# Nanobody designs against Mesorhizobium Msr2443

Target, the Msr2443 protein: MSEPTVAQATESIYASLRADNADIDVHIATLKAALAREGTKQAVFDPTKLAQNNRQGRKLMQAYFRQRGVSVSFSN

Starting nanobody, numbered sequentially along the chain: QVQLQESGGGLVQPGGSLRLSCAASGDISSIDVMGWYRQSPGKQRELVATIESNGYTDHVYSVKGRFTISRENAKNAWYLQMNSLKPEDTGVYYCHALLSRFRQSWGQGTQVTVSS

Here is the predicted structure of the unmutated complex.
């Protein structure tokens, strides 16, 4: 059984956001571990898949994830 | 379970200053990010400034250099110092908390009116 990839952990974040943030902090920790294993510095999210697709929501997401050790950027 | 109450709004002339206060009660330890938002007549509520638990602050471009968000840990209070106020700053200002589990809490709002 392999550990989740960055891509898989990212998909779990999208699913959590759609499910009223169910287990969001667990999924962020999983993403952090995946980033470390892959040597990736930032998690990249598609803003069209976020529950709140606007500048305000993106800034809140960045701040929340940063507090938990995950740097977030957004794709075009 | 965080309650937020704003104060300090009012009527002020262009170029004037106001200091908004936000008092928080309840599960204060769950607060990750505090923020100020504003809603002008006929417009959507917009972010003004944020402060993270580690002290990092961010301000939107239109208020940068004029507004400063800060906090006073001893009082569980956050502030928005607003200088060089302009008529376009008129609106209802809301205190906002981003909490654990990515939840949010809002204050009731305080009116700021910048007019001659």
């Amino acid at each position: 059984m392999s550990e989740p990839t960055v891509a898989q952990a990212t998909e779990s974040i999208y699913a959590s956001l759609r499910a009223d943030n169910a287990d969001i902090d667990v999924h962020i920790a999983t993403l952090k571990a995946a980033l470390a294993r892959e040597g990736t510095k930032q998690a990249v999210f598609d803003p069209t898949k976020l529950a709140q697709n606007n500048r305000q929501g993106r800034k809140l997401m960045q701040a929340y994830f940063r507090q938990r050790g995950v740097s977030v950027s957004f794709s075009n | 379970q965080v309650q937020l109450q704003e104060s300090g709004g009012g009527l002020v002339q262009p170029g004037g200053s106001l200091r908004l206060s936000c008092a928080a009660s309840g599960d204060i330890s769950s607060i990750d990010v505090m923020g100020w938002y504003r809603q002008s007549p006929g417009k959507q509520r917009e972010l003004v400034a944020t402060i993270e638990s580690n002290g990092y602050t961010d301000h939107v471009y239109s208020v940068k250099g004029r507004f400063t968000i800060s906090r006073e840990n001893a009082k569980n209070a956050w502030y928005l110092q607003m200088n060089s106020l302009k008529p376009e700053d008129t609106g209802v200002y809301y205190c906002h908390a981003l909490l654990s589990r990515f939840r949010q809490s809002w204050g009731q709002g305080t009116q700021v009116t910048v007019s001659s």

All structures and effects on binding below were computed by structure prediction, not measured.

## H96V/R101P/F102Y

The H96V/R101P/F102Y variant was a weaker predicted binder than the starting baseline. In the binder's CDR3, His96 had rested against target Leu60, and the backbones of Arg101 and Phe102 had hydrogen-bonded to target Asn21 and Tyr64. The Phe102 ring had lain among target Leu17, Asn21, Leu60, Met61 and Tyr64. The variant could not be placed reliably, and no single change could be blamed.

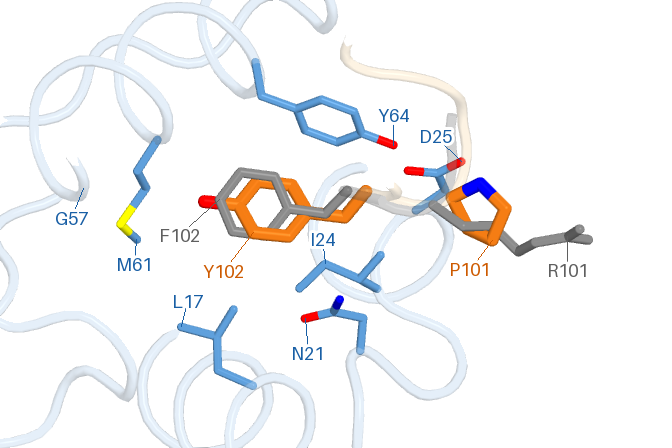
F102Y and R101P near target Leu17, Asn21, Met61 and Tyr64, with old side chains gray, new ones orange and target residues blue. Each close-up shows one of several predicted models, with close polar atoms joined by dashes; a bond that most other predictions lack is treated as absent in the text.

## N54D/L98M/Q104N

N54D/L98M/Q104N was predicted to bind far more weakly than the baseline. Binder Asn54 (CDR2) and Gln104 (CDR3) had only grazed the target, whereas Leu98 (CDR3) had sat against target Leu60 and Tyr64. That made the longer, more flexible methionine the likeliest cause, though the variant's position was too uncertain to tell.

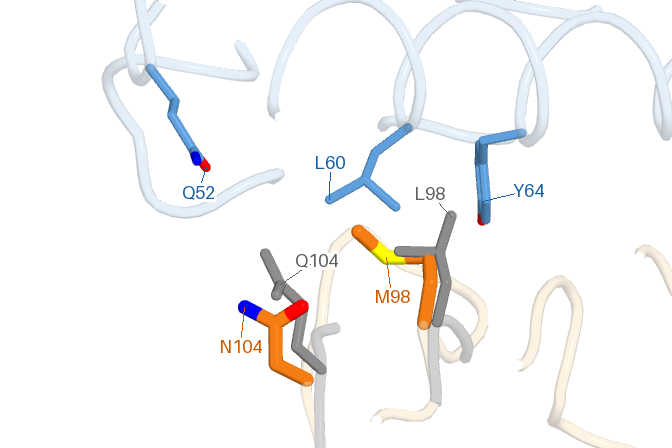
L98M and Q104N, laid onto the earlier design's pose, near target Gln52, Leu60 and Tyr64.

## D32E/L98M/R101Y

In the D32E/L98M/R101Y variant, the binder's modelled hold on the target was much weaker. Asp32 in CDR1 had touched target Tyr64 and formed a salt bridge with target Arg68. Glutamate kept the charge but lengthened its reach, while two CDR3 residues contacting target Tyr64 also changed. No dependable binding geometry emerged to separate these effects.

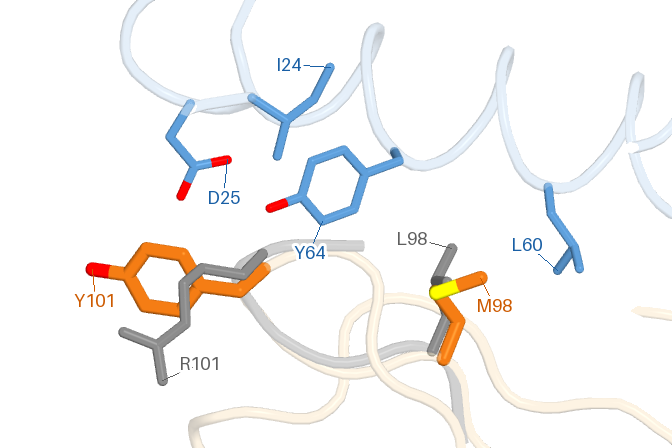
R101Y and L98M near target Ile24, Asp25, Leu60 and Tyr64.

## N54D/L99F

N54D/L99F bound more weakly than the baseline in the prediction. Before and after, binder position 54 just brushed target Gln67, and CDR3 position 99 just brushed target Tyr64. The contacts did not explain the loss.

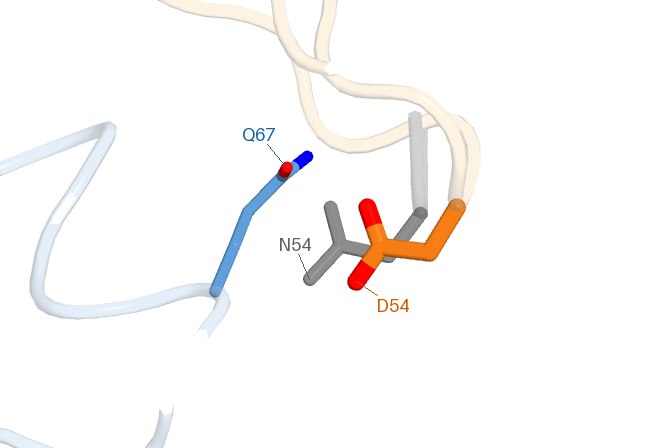
N54D beside target Gln67.

## L98F

L98F was a large predicted setback. Leucine's nonpolar contact with target Leu60 and Tyr64 gave way to a complex with no trustworthy arrangement. Phenylalanine is also hydrophobic, so the site probably selected for shape as well as greasiness.

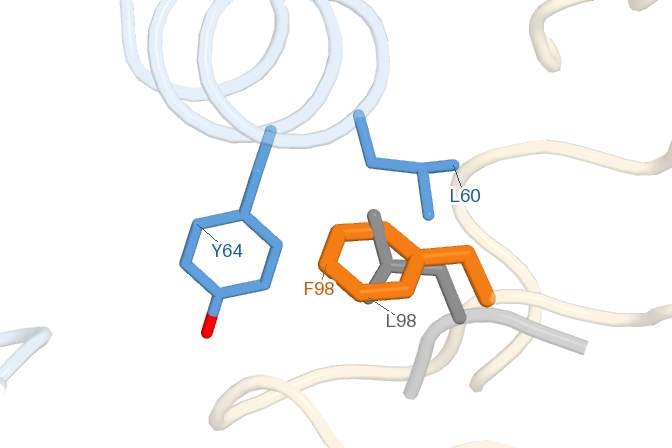
L98F beside target Leu60 and Tyr64.

## Y56W/R101L/F102Y

After Y56W/R101L/F102Y, the binder was expected to hold the target far more loosely than the baseline did. Binder Tyr56 in CDR2 had hardly reached target Arg66, but the other two changes fell on the CDR3 stretch bonded to target Asn21 and Tyr64. The variant's placement was unresolved, as was each change's share of the loss.

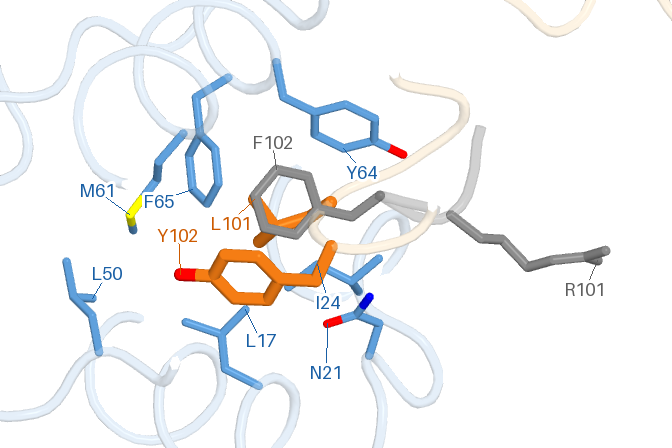
F102Y and R101L, laid onto the earlier design's pose, near target Leu17, Asn21, Met61 and Tyr64.

## R101Y

The R101Y variant was a weaker predicted binder than the baseline, and its docking was uncertain. Arg101 had bonded to target Asn21 and Tyr64 through its backbone, so a rigid ring may have hindered the loop from presenting that backbone.

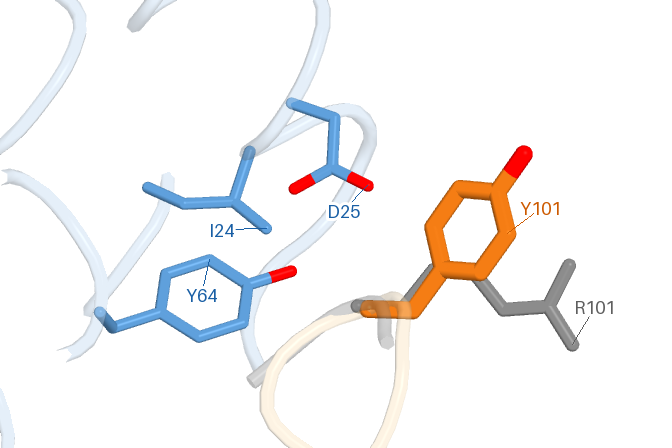
R101Y near target Ile24, Asp25 and Tyr64.

## R101G

R101G came out stronger in predicted binding and became the baseline. Gly101 kept the backbone hydrogen bond to target Tyr64 and lost the one to target Asn21, so the gain did not come from added bonds. Having no side chain, glycine may have let the loop settle against the target with less strain.

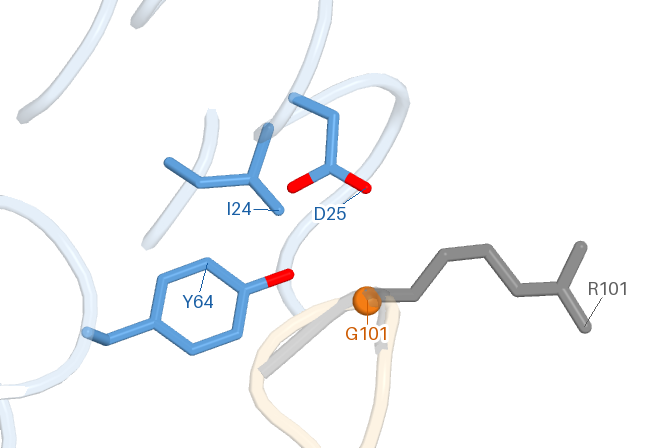
R101G near target Ile24, Asp25 and Tyr64.

## L98V/F102H

In the L98V/F102H variant, the computed hold was much weaker than in the Gly101 baseline. Valine shortened the side chain facing target Leu60 and Tyr64, and histidine put a polar ring beside target Leu17 and Met61. Either could have eroded the hydrophobic contact, and the model found no convincing fit.

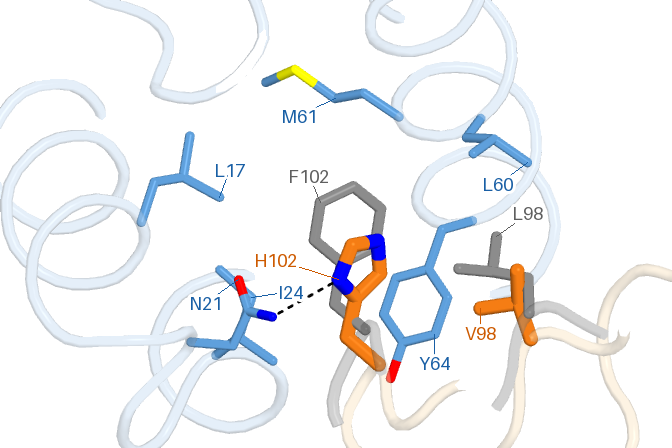
F102H and L98V near target Leu17, Leu60, Met61 and Tyr64.

## F102Y

F102Y and the baseline were predicted to bind about equally, and Phe102 stayed. Tyrosine kept the contacts with target Leu17, Asn21, Met61 and Tyr64 and both backbone hydrogen bonds. It gained a hydrogen bond to the backbone of target Met61 but lost contact with target Leu60, apparently an even trade.

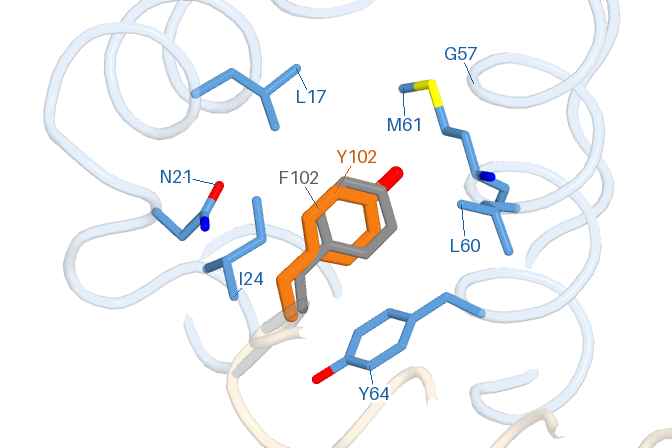
F102Y among target Leu17, Asn21, Leu60, Met61 and Tyr64.

## V33L/S100H/F102H

V33L/S100H/F102H was a major setback in the prediction, with no reliable placement. Binder Val33 (CDR1) had only skimmed target Ala63 and Gln67, and Ser100 (CDR3) target Tyr64 and Arg68. Replacing the well-embedded Phe102 with a smaller, polar ring was the main suspect, although that change was not isolated.

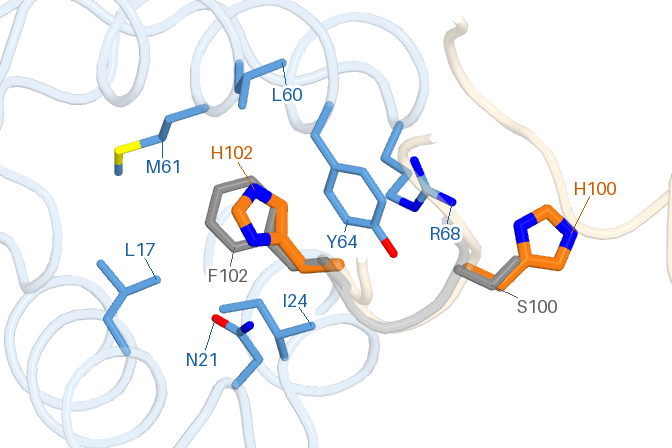
F102H and S100H near target Leu17, Met61, Tyr64 and Arg68.

## S100R/G101L

After S100R/G101L, the modelled binder held on far more loosely than the baseline. Ser100 had been marginal, while Gly101 had supplied a backbone bond to target Tyr64. Restoring bulk at 101 plausibly disturbed the loop, but the complex was too poorly defined to show it.

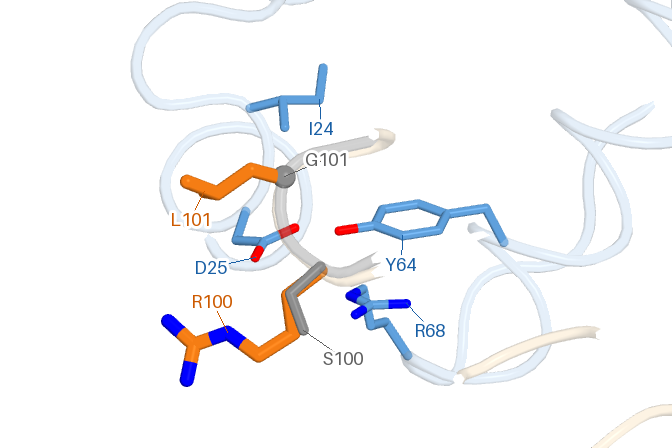
G101L and S100R near target Ile24, Asp25, Tyr64 and Arg68.

## L99I

The L99I variant was about level with the baseline in predicted binding and was not kept. Both isomers made only glancing contact with target Tyr64, which fitted a peripheral position. Binder Arg103 gained a contact with target Asp20, without evident benefit.

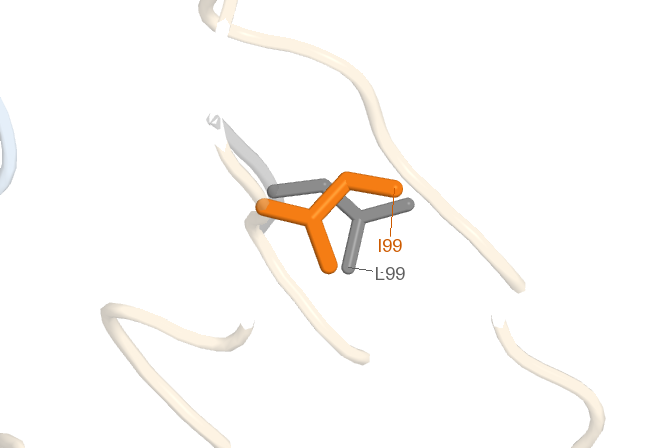
L99I, with no target residue close enough to be drawn.

## L98D

L98D was far weaker than the baseline in predicted binding and gave no credible docked structure. A short, charged side chain had replaced the leucine against target Leu60 and Tyr64. Shielding a carboxylate from water on such a nonpolar surface was probably costly.

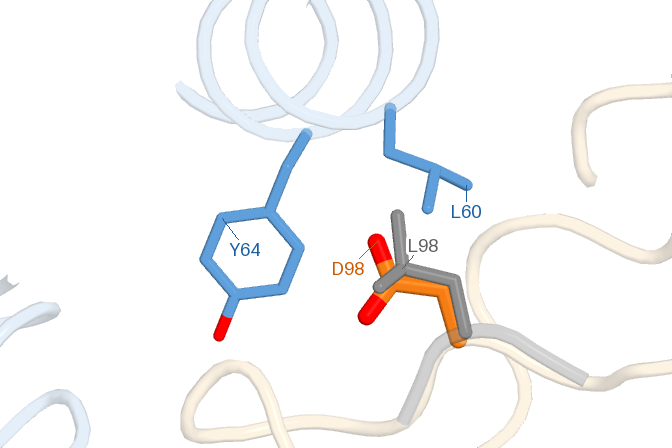
L98D beside target Leu60 and Tyr64.

## D32A/S100R/Q104N

In the D32A/S100R/Q104N variant, the predicted hold was essentially unchanged, and the baseline stood. Ala32 kept aspartate's contact with target Tyr64 and backbone bond to target Gln67, but lost the salt bridge with target Arg68. Arg100 brought a like charge near that same arginine, and Asn104 made no lasting contact.

Elsewhere, binder Gly101 gained a backbone bond to target Asp25, while binder Tyr37 left target Gln56 and Phe102 left target Leu60. Gains and losses may have cancelled.

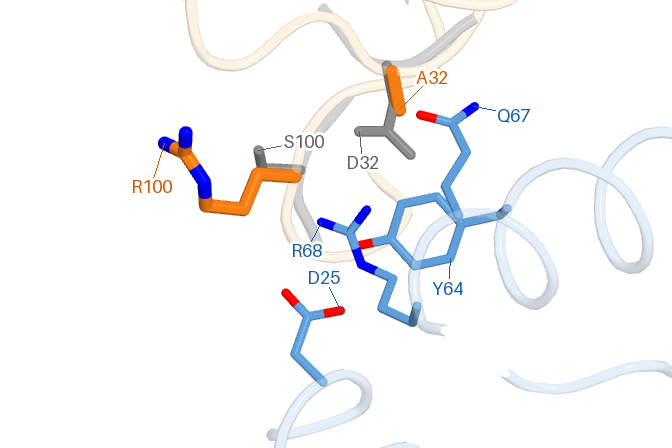
D32A and S100R near target Asp25, Tyr64, Gln67 and Arg68.

## Y56R/S100R

Y56R/S100R bound more tightly in the prediction, and both changes joined Gly101 in the baseline. Binder Tyr56 had lacked a stable contact, whereas Arg56 lay against target Arg66 despite their shared charge. Arg100 lightly touched target Asp25, as well as the Tyr64 and Arg68 that serine had brushed. Arginines can stack, and a nearby aspartate could have helped, but the contacts gave no clear explanation and neither change could be credited alone.

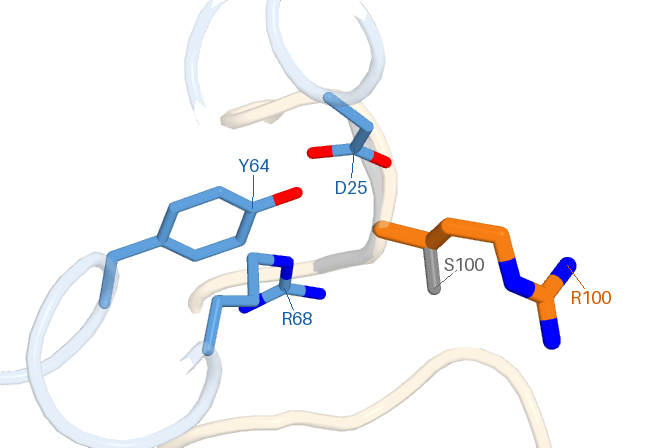
S100R near target Asp25, Tyr64 and Arg68.

## L98I/G101D

L98I/G101D was a large predicted step down from the new baseline. Ile98 still met target Leu60 and Tyr64. Asp101 kept the backbone bond to target Tyr64 and added one to target Asp25, but brought its own negative charge close to that aspartate. Binder Arg103 also lost its hydrogen bond to the backbone of target Asp20. Charge repulsion was a plausible cause, though isoleucine's different branching could have contributed.

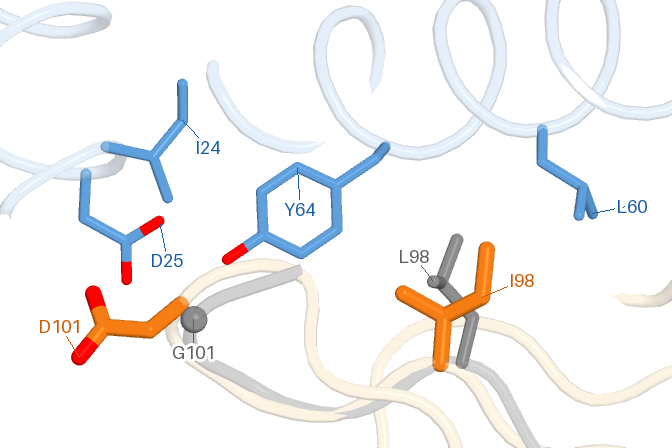
G101D and L98I near target Ile24, Asp25, Leu60 and Tyr64.

## I28V/E52Y/Q104N

After I28V/E52Y/Q104N, the binder was predicted to hold on more tightly, and all three changes were carried forward. Binder Glu52 in CDR2 had touched target Ala63 and Gln67 and formed a salt bridge with target Arg66. Tyr52 lay against all three, while binder Asp58 took up the salt bridge. Position 28 in CDR1 had no steady contact either way, and position 104 stayed marginal.

Binder Val33 gained contact with target Gln67, and framework Arg45 hydrogen-bonded to target Gln56 as Tyr37 moved off it. Binder Asp32 lost its contact with target Tyr64 and its backbone bond to target Gln67. The broad tyrosine ring was the likeliest source of the gain, but it was not tested alone.

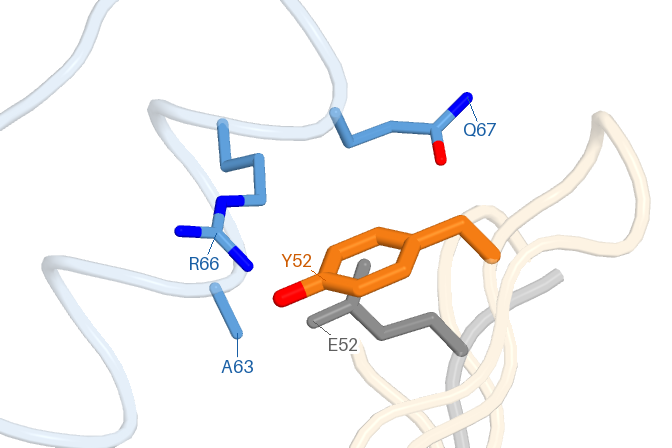
E52Y beside target Ala63, Arg66 and Gln67.

## Y52N/F102L/R103A

The Y52N/F102L/R103A variant was a far weaker predicted binder than the baseline and could not be positioned with confidence. It removed the ring covering target Ala63, Arg66 and Gln67, and the ring nestled by target Leu17 and Met61. It also removed binder Arg103, which had lain against target Asp20 with a salt bridge and a hydrogen bond to its backbone. Any of these losses could have mattered.

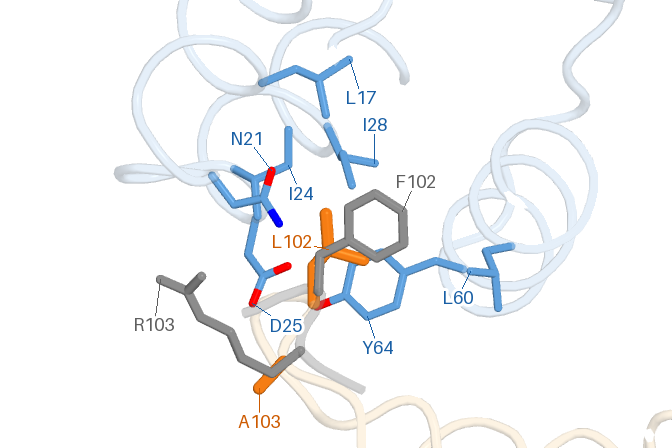
F102L and R103A, laid onto the earlier design's pose, near target Leu17, Asn21, Leu60 and Tyr64.

## The resulting design

The best design carried I28V/E52Y/Y56R/S100R/R101G/Q104N. It was predicted to bind far better than the start, with a confidently modelled interface.

Its sequence: QVQLQESGGGLVQPGGSLRLSCAASGDVSSIDVMGWYRQSPGKQRELVATIYSNGRTDHVYSVKGRFTISRENAKNAWYLQMNSLKPEDTGVYYCHALLRGFRNSWGQGTQVTVSS

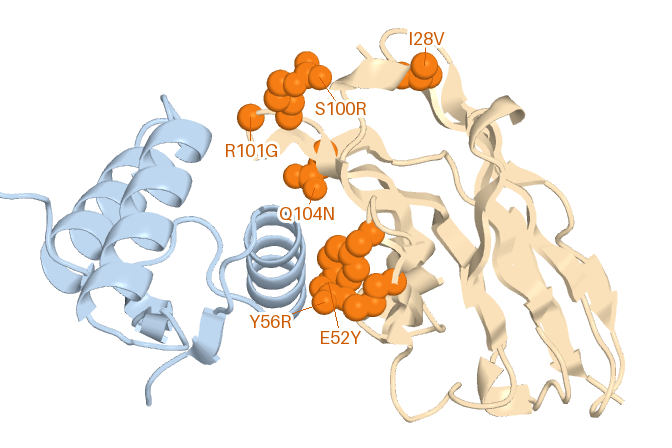
The whole final complex, with the target pale blue, the binder pale orange and side chains that differ from the start as orange spheres.

## What this target wants from a binder

The predictions favored a hydrophobic CDR3 core against the target's helices, with binder His96 on target Leu60 and Leu98 on target Leu60, Ala63 and Tyr64. Binder position 102 suited phenylalanine or tyrosine, reaching target Leu17, Asn21, Met61 and Tyr64. Glycine was preferred at 101, with its backbone bonded to target Asp25 and Tyr64.

Around that core, the favored design set Tyr52 across target Ala63, Arg66 and Gln67, and hydrogen-bonded Ser53 to target Gln67. Salt bridges joined binder Asp32 to target Arg68, binder Asp58 to target Arg66, and binder Arg103 to target Asp20. Framework Arg45 and Trp106 met target Gln56, and framework Leu47 met target Lys59. The binder's arginines at 56 and 100 helped as a pair, for unclear reasons.

The predictions argued most consistently against replacing Leu98: phenylalanine and aspartate each lost heavily alone, as did every combination containing methionine, valine or isoleucine there. They also disfavored tyrosine at 101 and, on evidence from combined changes only, proline, leucine or aspartate at 101 and histidine or leucine at 102.